# Mutating a nanobody against a DUF1064 protein

The target was a DUF1064 domain-containing protein from Burkholderiaceae.

Target sequence: ERDRWIELSRQLAAGEISDLERQVVFVLAESVVIDGRKKPALRYIADFVYERDGNTVIEDVKGMVTREYRIKRHLMAVRGLQIVEIK

Starting nanobody, numbered sequentially rather than by an antibody scheme: QVQLQESGGGLVQAGGSLRLSCAVSGSFDNIRNMDWYRQAPGKQRELVASLKKRRGTSYADSVKGRFTITRDNAKNTVYLQMNSLKPEDTAVYYCHAITRDPYNPRIIYIYWGQGTQVTVSS

Modelled complex:
Amino acid sequence: ERDRWIELSRQLAAGEISDLERQVVFVLAESVVIDGRKKPALRYIADFVYERDGNTVIEDVKGMVTREYRIKRHLMAVRGLQIVEIK
Amino acid sequence: QVQLQESGGGLVQAGGSLRLSCAVSGSFDNIRNMDWYRQAPGKQRELVASLKKRRGTSYADSVKGRFTITRDNAKNTVYLQMNSLKPEDTAVYYCHAITRDPYNPRIIYIYWGQGTQVTVSS
């Protein structure tokens, strides 16, 4: 993650990307009551979001693919947003 | 909370023009991206045009030079001007928004409109 931050920062300084943001929170579902308890909103936290050539890029570093991540990736795709997975 | 309502779709002859509208209810100031997608029968939904608050516009290669996305801040509306329409442009067109929470801008919400049908006859 730190290595990717350094590389993206270099690309930002070189004008290759723009609007670099870290730890961006996408709300996938609102909070809801389950078994009488309010559960927090379902969120996906992207490591980086930036613009390249007019396209919004959403990155996830250390893409260990858990079941939870696969569900969130699916929900992001339904919302029109593809995740770029960095090793 | 944001709601998106498309209008302006219809039937048009090849070579013709249409202008689609996407009316935005709620705060227009918190919008990061306004986009148009389309979905033809049996195909995946594809990005057609995007308008970013500070970064201007972008277009899919298949529509460059023919389609123009614009914004009217006074009317809280985004438009897609579609010229030189081809039968291949026949699809349901969807308005799409990426917005920021007004209190914590790291928090992003994503909205779809209901879609408007565009049919281009040959």

Every structure and outcome here comes from a computational prediction, not a laboratory measurement.

## N33Y, R55G and Y109V

The nanobody's N33 (CDR1) hydrogen-bonded to target T56, R55 (CDR2) engaged target S18 and D19, and Y109 (CDR3) rested on target V27. Predicted affinity fell sharply, so the starting design remained the baseline. The variant could not be placed reliably, leaving the cause unclear.

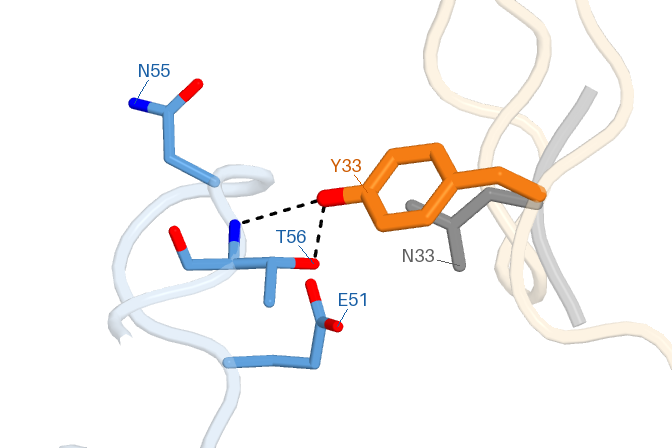
N33Y near target E51, N55 and T56, with the old side chain gray, the new one orange and target residues blue. Dashes in these pictures mark polar contacts in a single prediction; the text follows the consensus of the predictions, so the two can differ.

## N33S, M34V and R54K

Of these CDR1 and CDR2 residues, only N33 had a steady partner, target T56. Computed binding went far down. K54 leaned on target D19, but S33 lost its bond, and the nanobody's R32, I110 and W112 each lost a contact. Perhaps replacing M34, which usually points into a nanobody's core, shifted the binding surface.

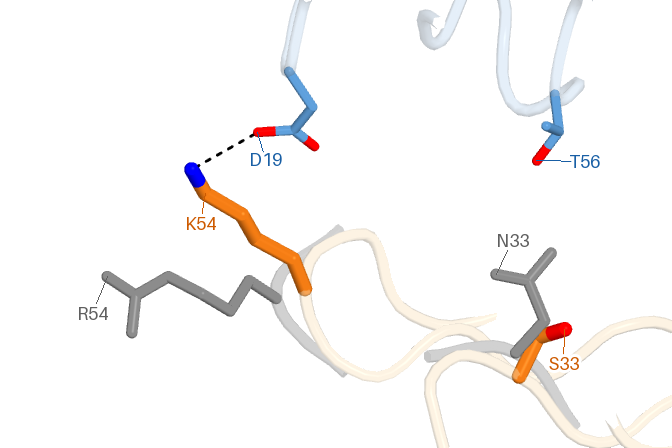
R54K and N33S with target D19 and T56.

## F28Y, K52L and I98L

K52 in CDR2 formed a salt bridge with target E51 and a hydrogen bond to the target's G54 backbone. I98 in CDR3 grazed target L81, while F28 in CDR1 had no lasting contact. The combination was predicted to be helpful and became the baseline.

L52 still lay against target E51, and L98 now packed against target L81. The nanobody's S58 gained a hydrogen bond to target N55, though R55 lost its polar contacts. Better hydrophobic packing may have outweighed the lost salt bridges, but no single mutation can take the credit.

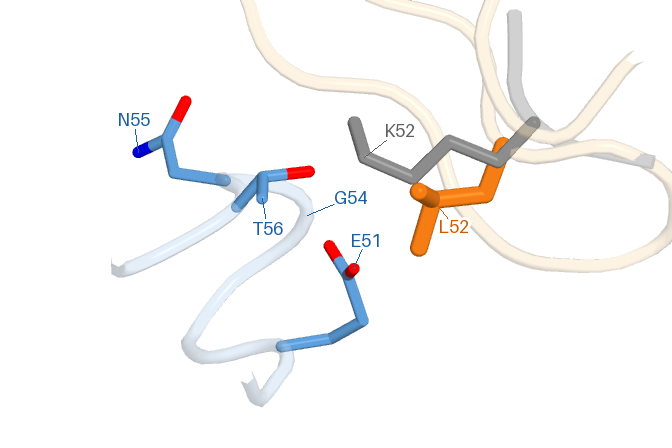
K52L among target E51, G54, N55 and T56.

## T57V, S58V and I110Y

In CDR2, T57 brushed target D53 and G54, and S58 hydrogen-bonded to target G54 and N55. I110 in CDR3 nestled against target F26, R79 and L81. Predicted affinity fell steeply, and no dependable pose emerged. Valine lacks serine's hydroxyl, and tyrosine may have been too bulky at 110.

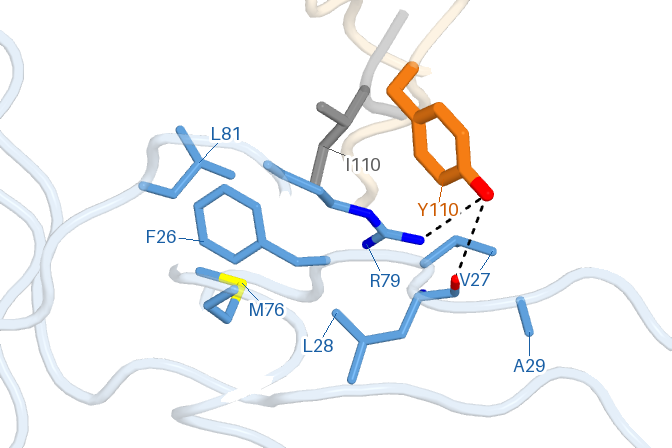
I110Y with target F26, M76, R79 and L81.

## S58T, Y109N and I110L

This variant altered the nanobody's S58, bonded to target G54 and N55, along with Y109 on target V27 and I110 on the patch around target F26. It was predicted to be very harmful. The binding mode was uncertain, though the loss of an aromatic ring or changes in branching could have spoiled the fit.

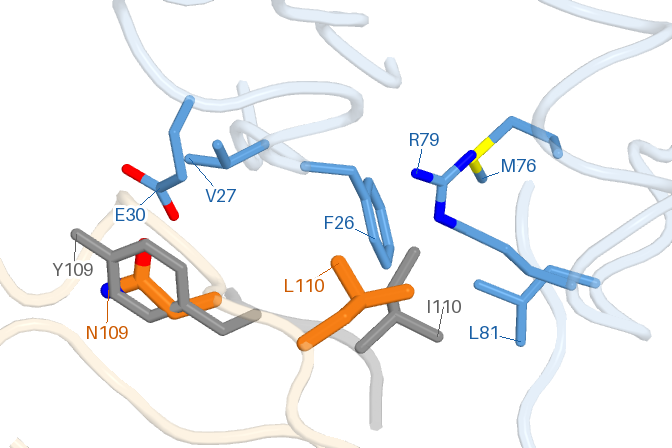
I110L and Y109N near target F26, V27, R79 and L81.

## R32L, I107R, I108F and Y109F

R32 in CDR1 formed salt bridges with target E21 and E51. CDR3 residues I107 to Y109 lay along target V25 to V27, with I108 pairing backbone to backbone. Computed binding dropped a long way, with no convincing complex. Removing a charge while rebuilding the paired strand may have disturbed both regions.

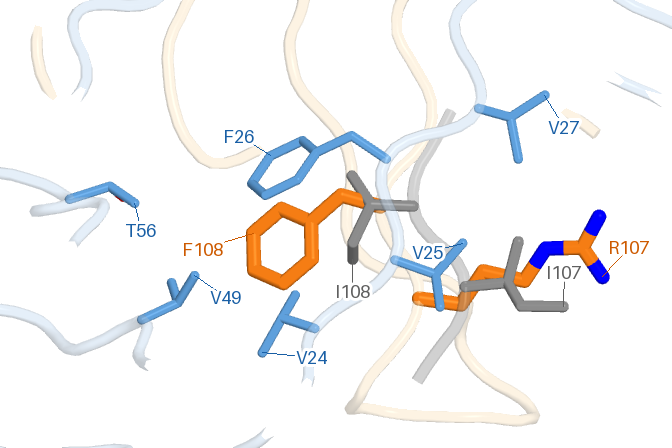
I108F and I107R beside target V24, V25, F26 and V27.

## L52I, R100L, R106Y and Y109E

The nanobody's L52 touched target E51. In CDR3, R100 formed a salt bridge with target E21, R106 contacted target Q23 and V25, and Y109 covered target V27. The predicted effect was severely harmful. No trustworthy pose was available to explain it, although glutamate is an unlikely partner for a nonpolar valine.

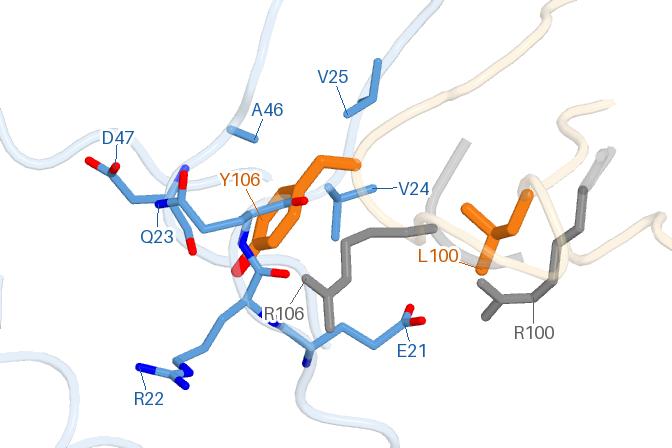
R106Y and R100L laid onto the baseline's pose, near target E21, Q23 and V25.

## T57I, S58W, R106T and I108V

The nanobody's T57 and S58 sat by the target's G54 loop, while R106 and I108 paired with its strand, their side chains on target Q23 and F26. Predicted affinity fell.

T106 and V108 kept the backbone bonds, but packing against target Q23 and V25 disappeared. W58 rested on target G54 and N55 without serine's hydrogen bonds. Backbone pairing apparently could not make up for these losses.

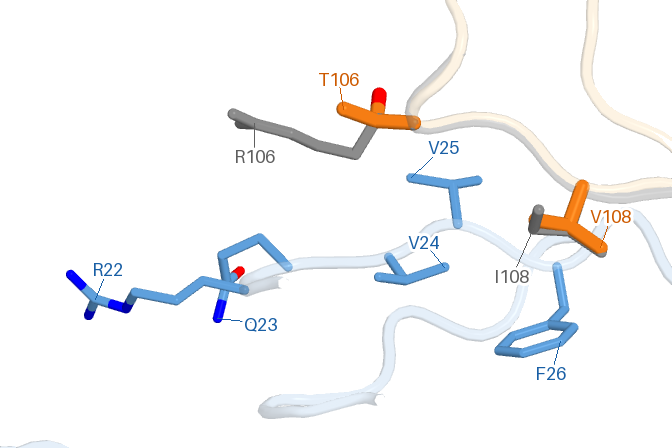
I108V and R106T along target Q23, V24, V25 and F26.

## L52V, R100N, I108F and Y109F

In the baseline, L52 met target E51, R100 paired with target E21, and I108 and Y109 covered target F26 and V27. Computed binding went down sharply.

F108 reached further, to target V24 and V49, while V52 and F109 kept their partners. N100 made no steady contact, and R32 lost its bond to target T56. Extra contacts did not ensure a better fit, and the cause remained unclear.

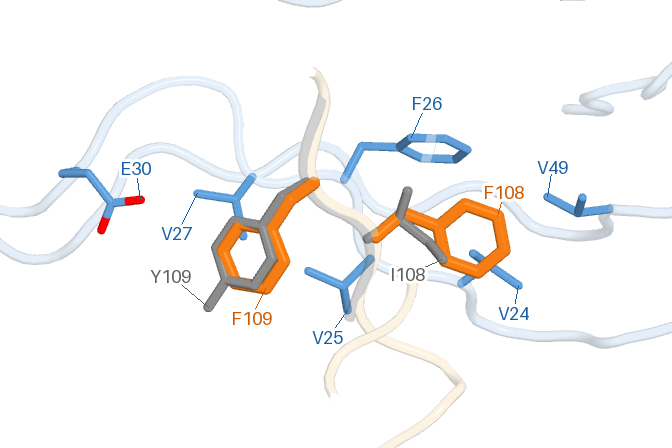
I108F and Y109F with target V24, F26, V27 and V49.

## L52H, R106L and I108T

The outgoing side chains lay against target E51, Q23 and F26, respectively. Replacing them was predicted to be very harmful. H52 touched target E51 and G54, and the backbone pairing survived, but L106 missed target Q23 and R32 let go of target E51 and T56. Polar threonine may also have suited target F26 less well than isoleucine.

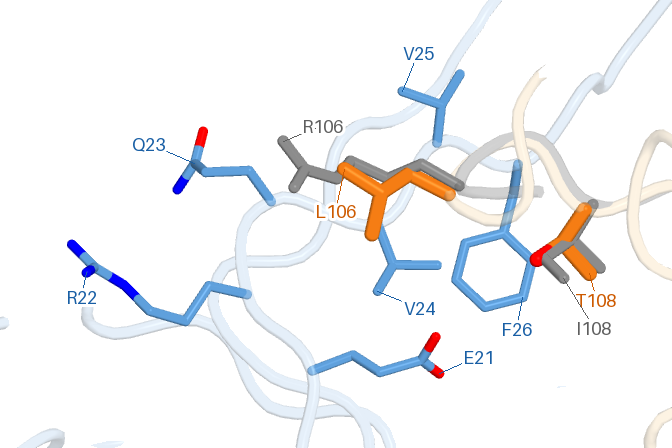
I108T and R106L near target Q23, V25 and F26.

## R32S, L52F, T57H and L98I

The nanobody's R32 bridged target E21 and E51, L52 and T57 bordered the target's E51 to G54 stretch, and L98 pressed on target L81. Predicted affinity fell far below the baseline, and the pose was unresolved. Losing arginine's charge beside the glutamates is one plausible reason.

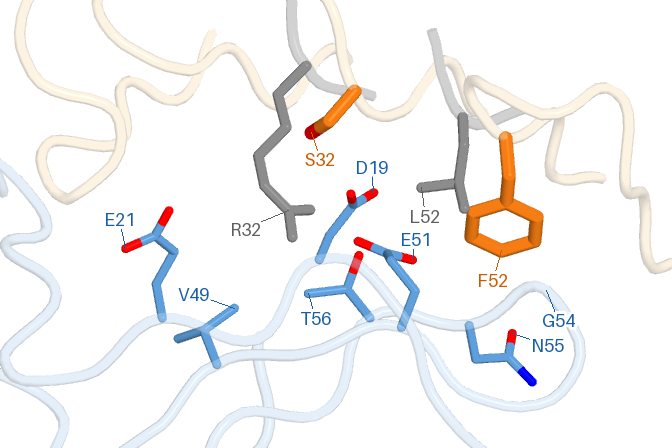
L52F and R32S with target E21, E51, G54 and T56.

## L52S, L98I and R100E

These residues had contacted target E51, L81 and E21, respectively. Computed binding went down heavily. I98 still reached target L81, but S52 only skimmed the surface, and E100 put a negative charge beside target E21. Repulsion and thinner packing probably both contributed.

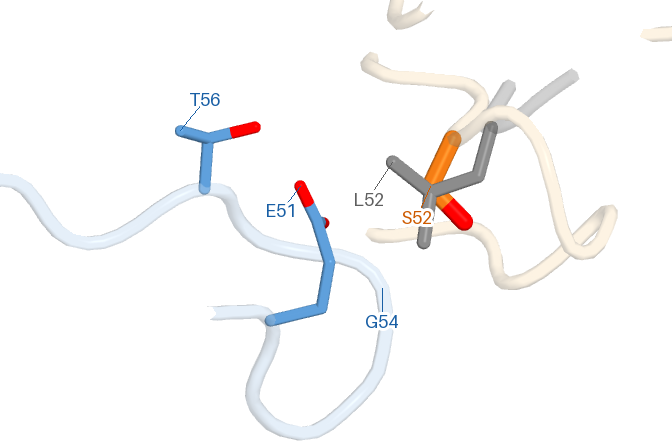
L52S near target E51, G54 and T56.

## R32M, S50T, R100H and I110W

Both nanobody arginines formed salt bridges with target E21, S50 in CDR2 grazed target G54, and I110 sat against target F26, R79 and L81. The set was predicted to be highly harmful and gave no reliable complex. Tryptophan may have crowded its site, while the acidic patch lost both arginine partners.

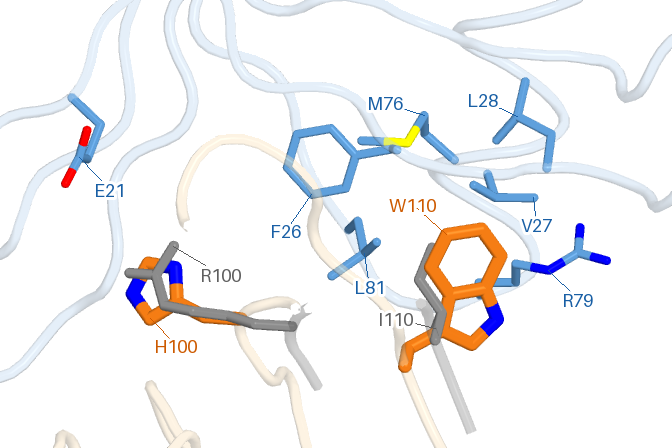
I110W and R100H with target E21, F26, R79 and L81.

## N33Y, S50N, I107V and I110G

The nanobody's N33 and S50 lightly touched target T56 and G54, while I107 packed against target V25 and I110 against the target's F26 patch. A large fall in predicted affinity followed. The placement was uncertain, but glycine would leave no side chain to cover that patch.

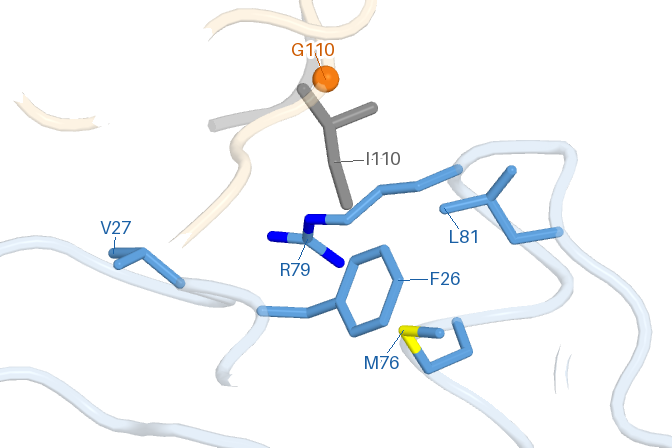
I110G laid onto the baseline's pose, with target F26, R79 and L81.

## N33S, R54K, G56S and R100N

The nanobody's N33 brushed target T56, and R100 formed a salt bridge with target E21. R54 and G56 in CDR2 had no steady partners. Predicted affinity rose, making this variant the baseline.

K54 formed a salt bridge with target D19, S33 and S56 grazed target T56 and G54, and I108 gained packing against target V24. These gains may have offset the loss of R100's salt bridge and of R32's bonds to target E51 and T56. N33S and R54K had fared badly alongside M34V, which casts suspicion on that mutation, although the backgrounds differed.

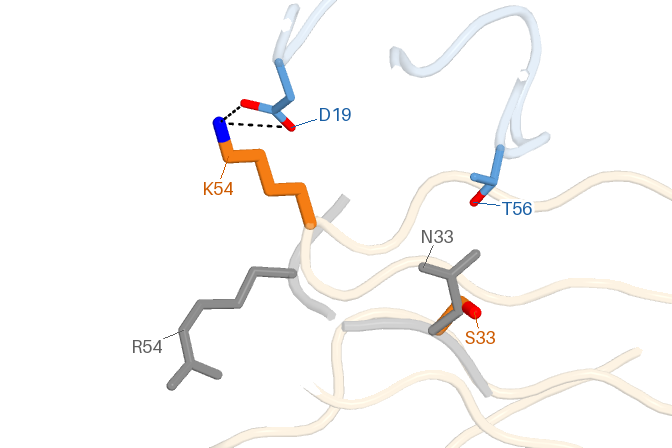
R54K and N33S beside target D19 and T56.

## S58R, L98Y, I107V and Y109K

The nanobody's S58 hydrogen-bonded to target G54 and N55, while L98, I107 and Y109 covered target L81, V25 and V27. Computed binding went far down, and the baseline stood. With no credible pose, crowding at 58 or 98 and poorer hydrophobic coverage remain guesses.

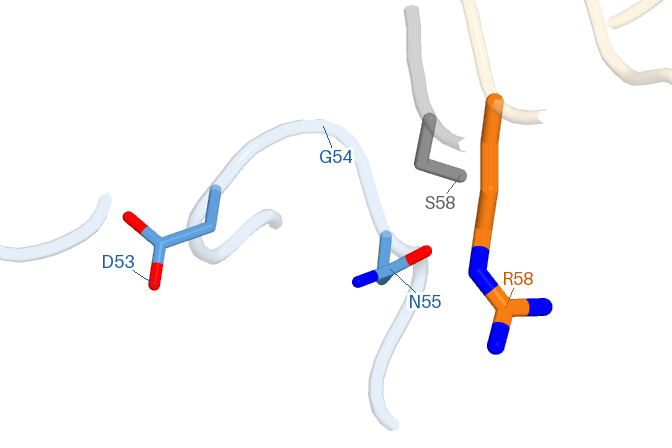
S58R near target D53, G54 and N55.

## The final design and what this target wants

The best design carried F28Y, N33S, K52L, R54K, G56S, I98L and R100N, and its predicted affinity was far above that of the start.

Final sequence: QVQLQESGGGLVQAGGSLRLSCAVSGSYDNIRSMDWYRQAPGKQRELVASLLKKRSTSYADSVKGRFTITRDNAKNTVYLQMNSLKPEDTAVYYCHALTNDPYNPRIIYIYWGQGTQVTVSS

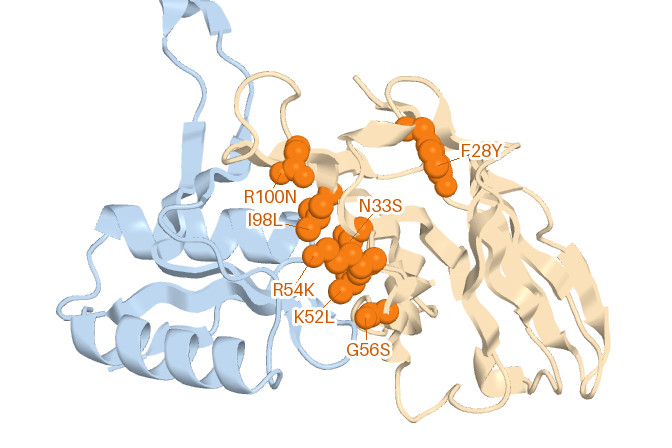
The final complex, with the target pale blue, the nanobody pale orange and the mutated side chains as orange spheres.

The predictions favor a CDR3 that pairs its backbone with target V25 and V27 through positions 106 and 108. Around that pairing, they favor largely nonpolar packing: I107 on target V25, I108 on target V24 and F26, Y109 on target V27, L98 on target L81, and I110 among target F26, R79 and L81. The long side chain of R106 reaches target Q23, while the nanobody's Y37, R45, H96 and W112 hydrogen-bond to the target backbone from V78 to G80.

Elsewhere, the favored binder offers positive charges at 32 and 54 for target E21 and D19, leucine at 52 against target E51, and a small hydrogen-bonding serine at 58 for target G54 and N55.

The predictions argue against a negative charge near target E21 and against replacing R32, S58 or the stretch from I107 to I110. Those changes always came with other mutations, so the warnings apply more firmly to the combinations than to any one residue.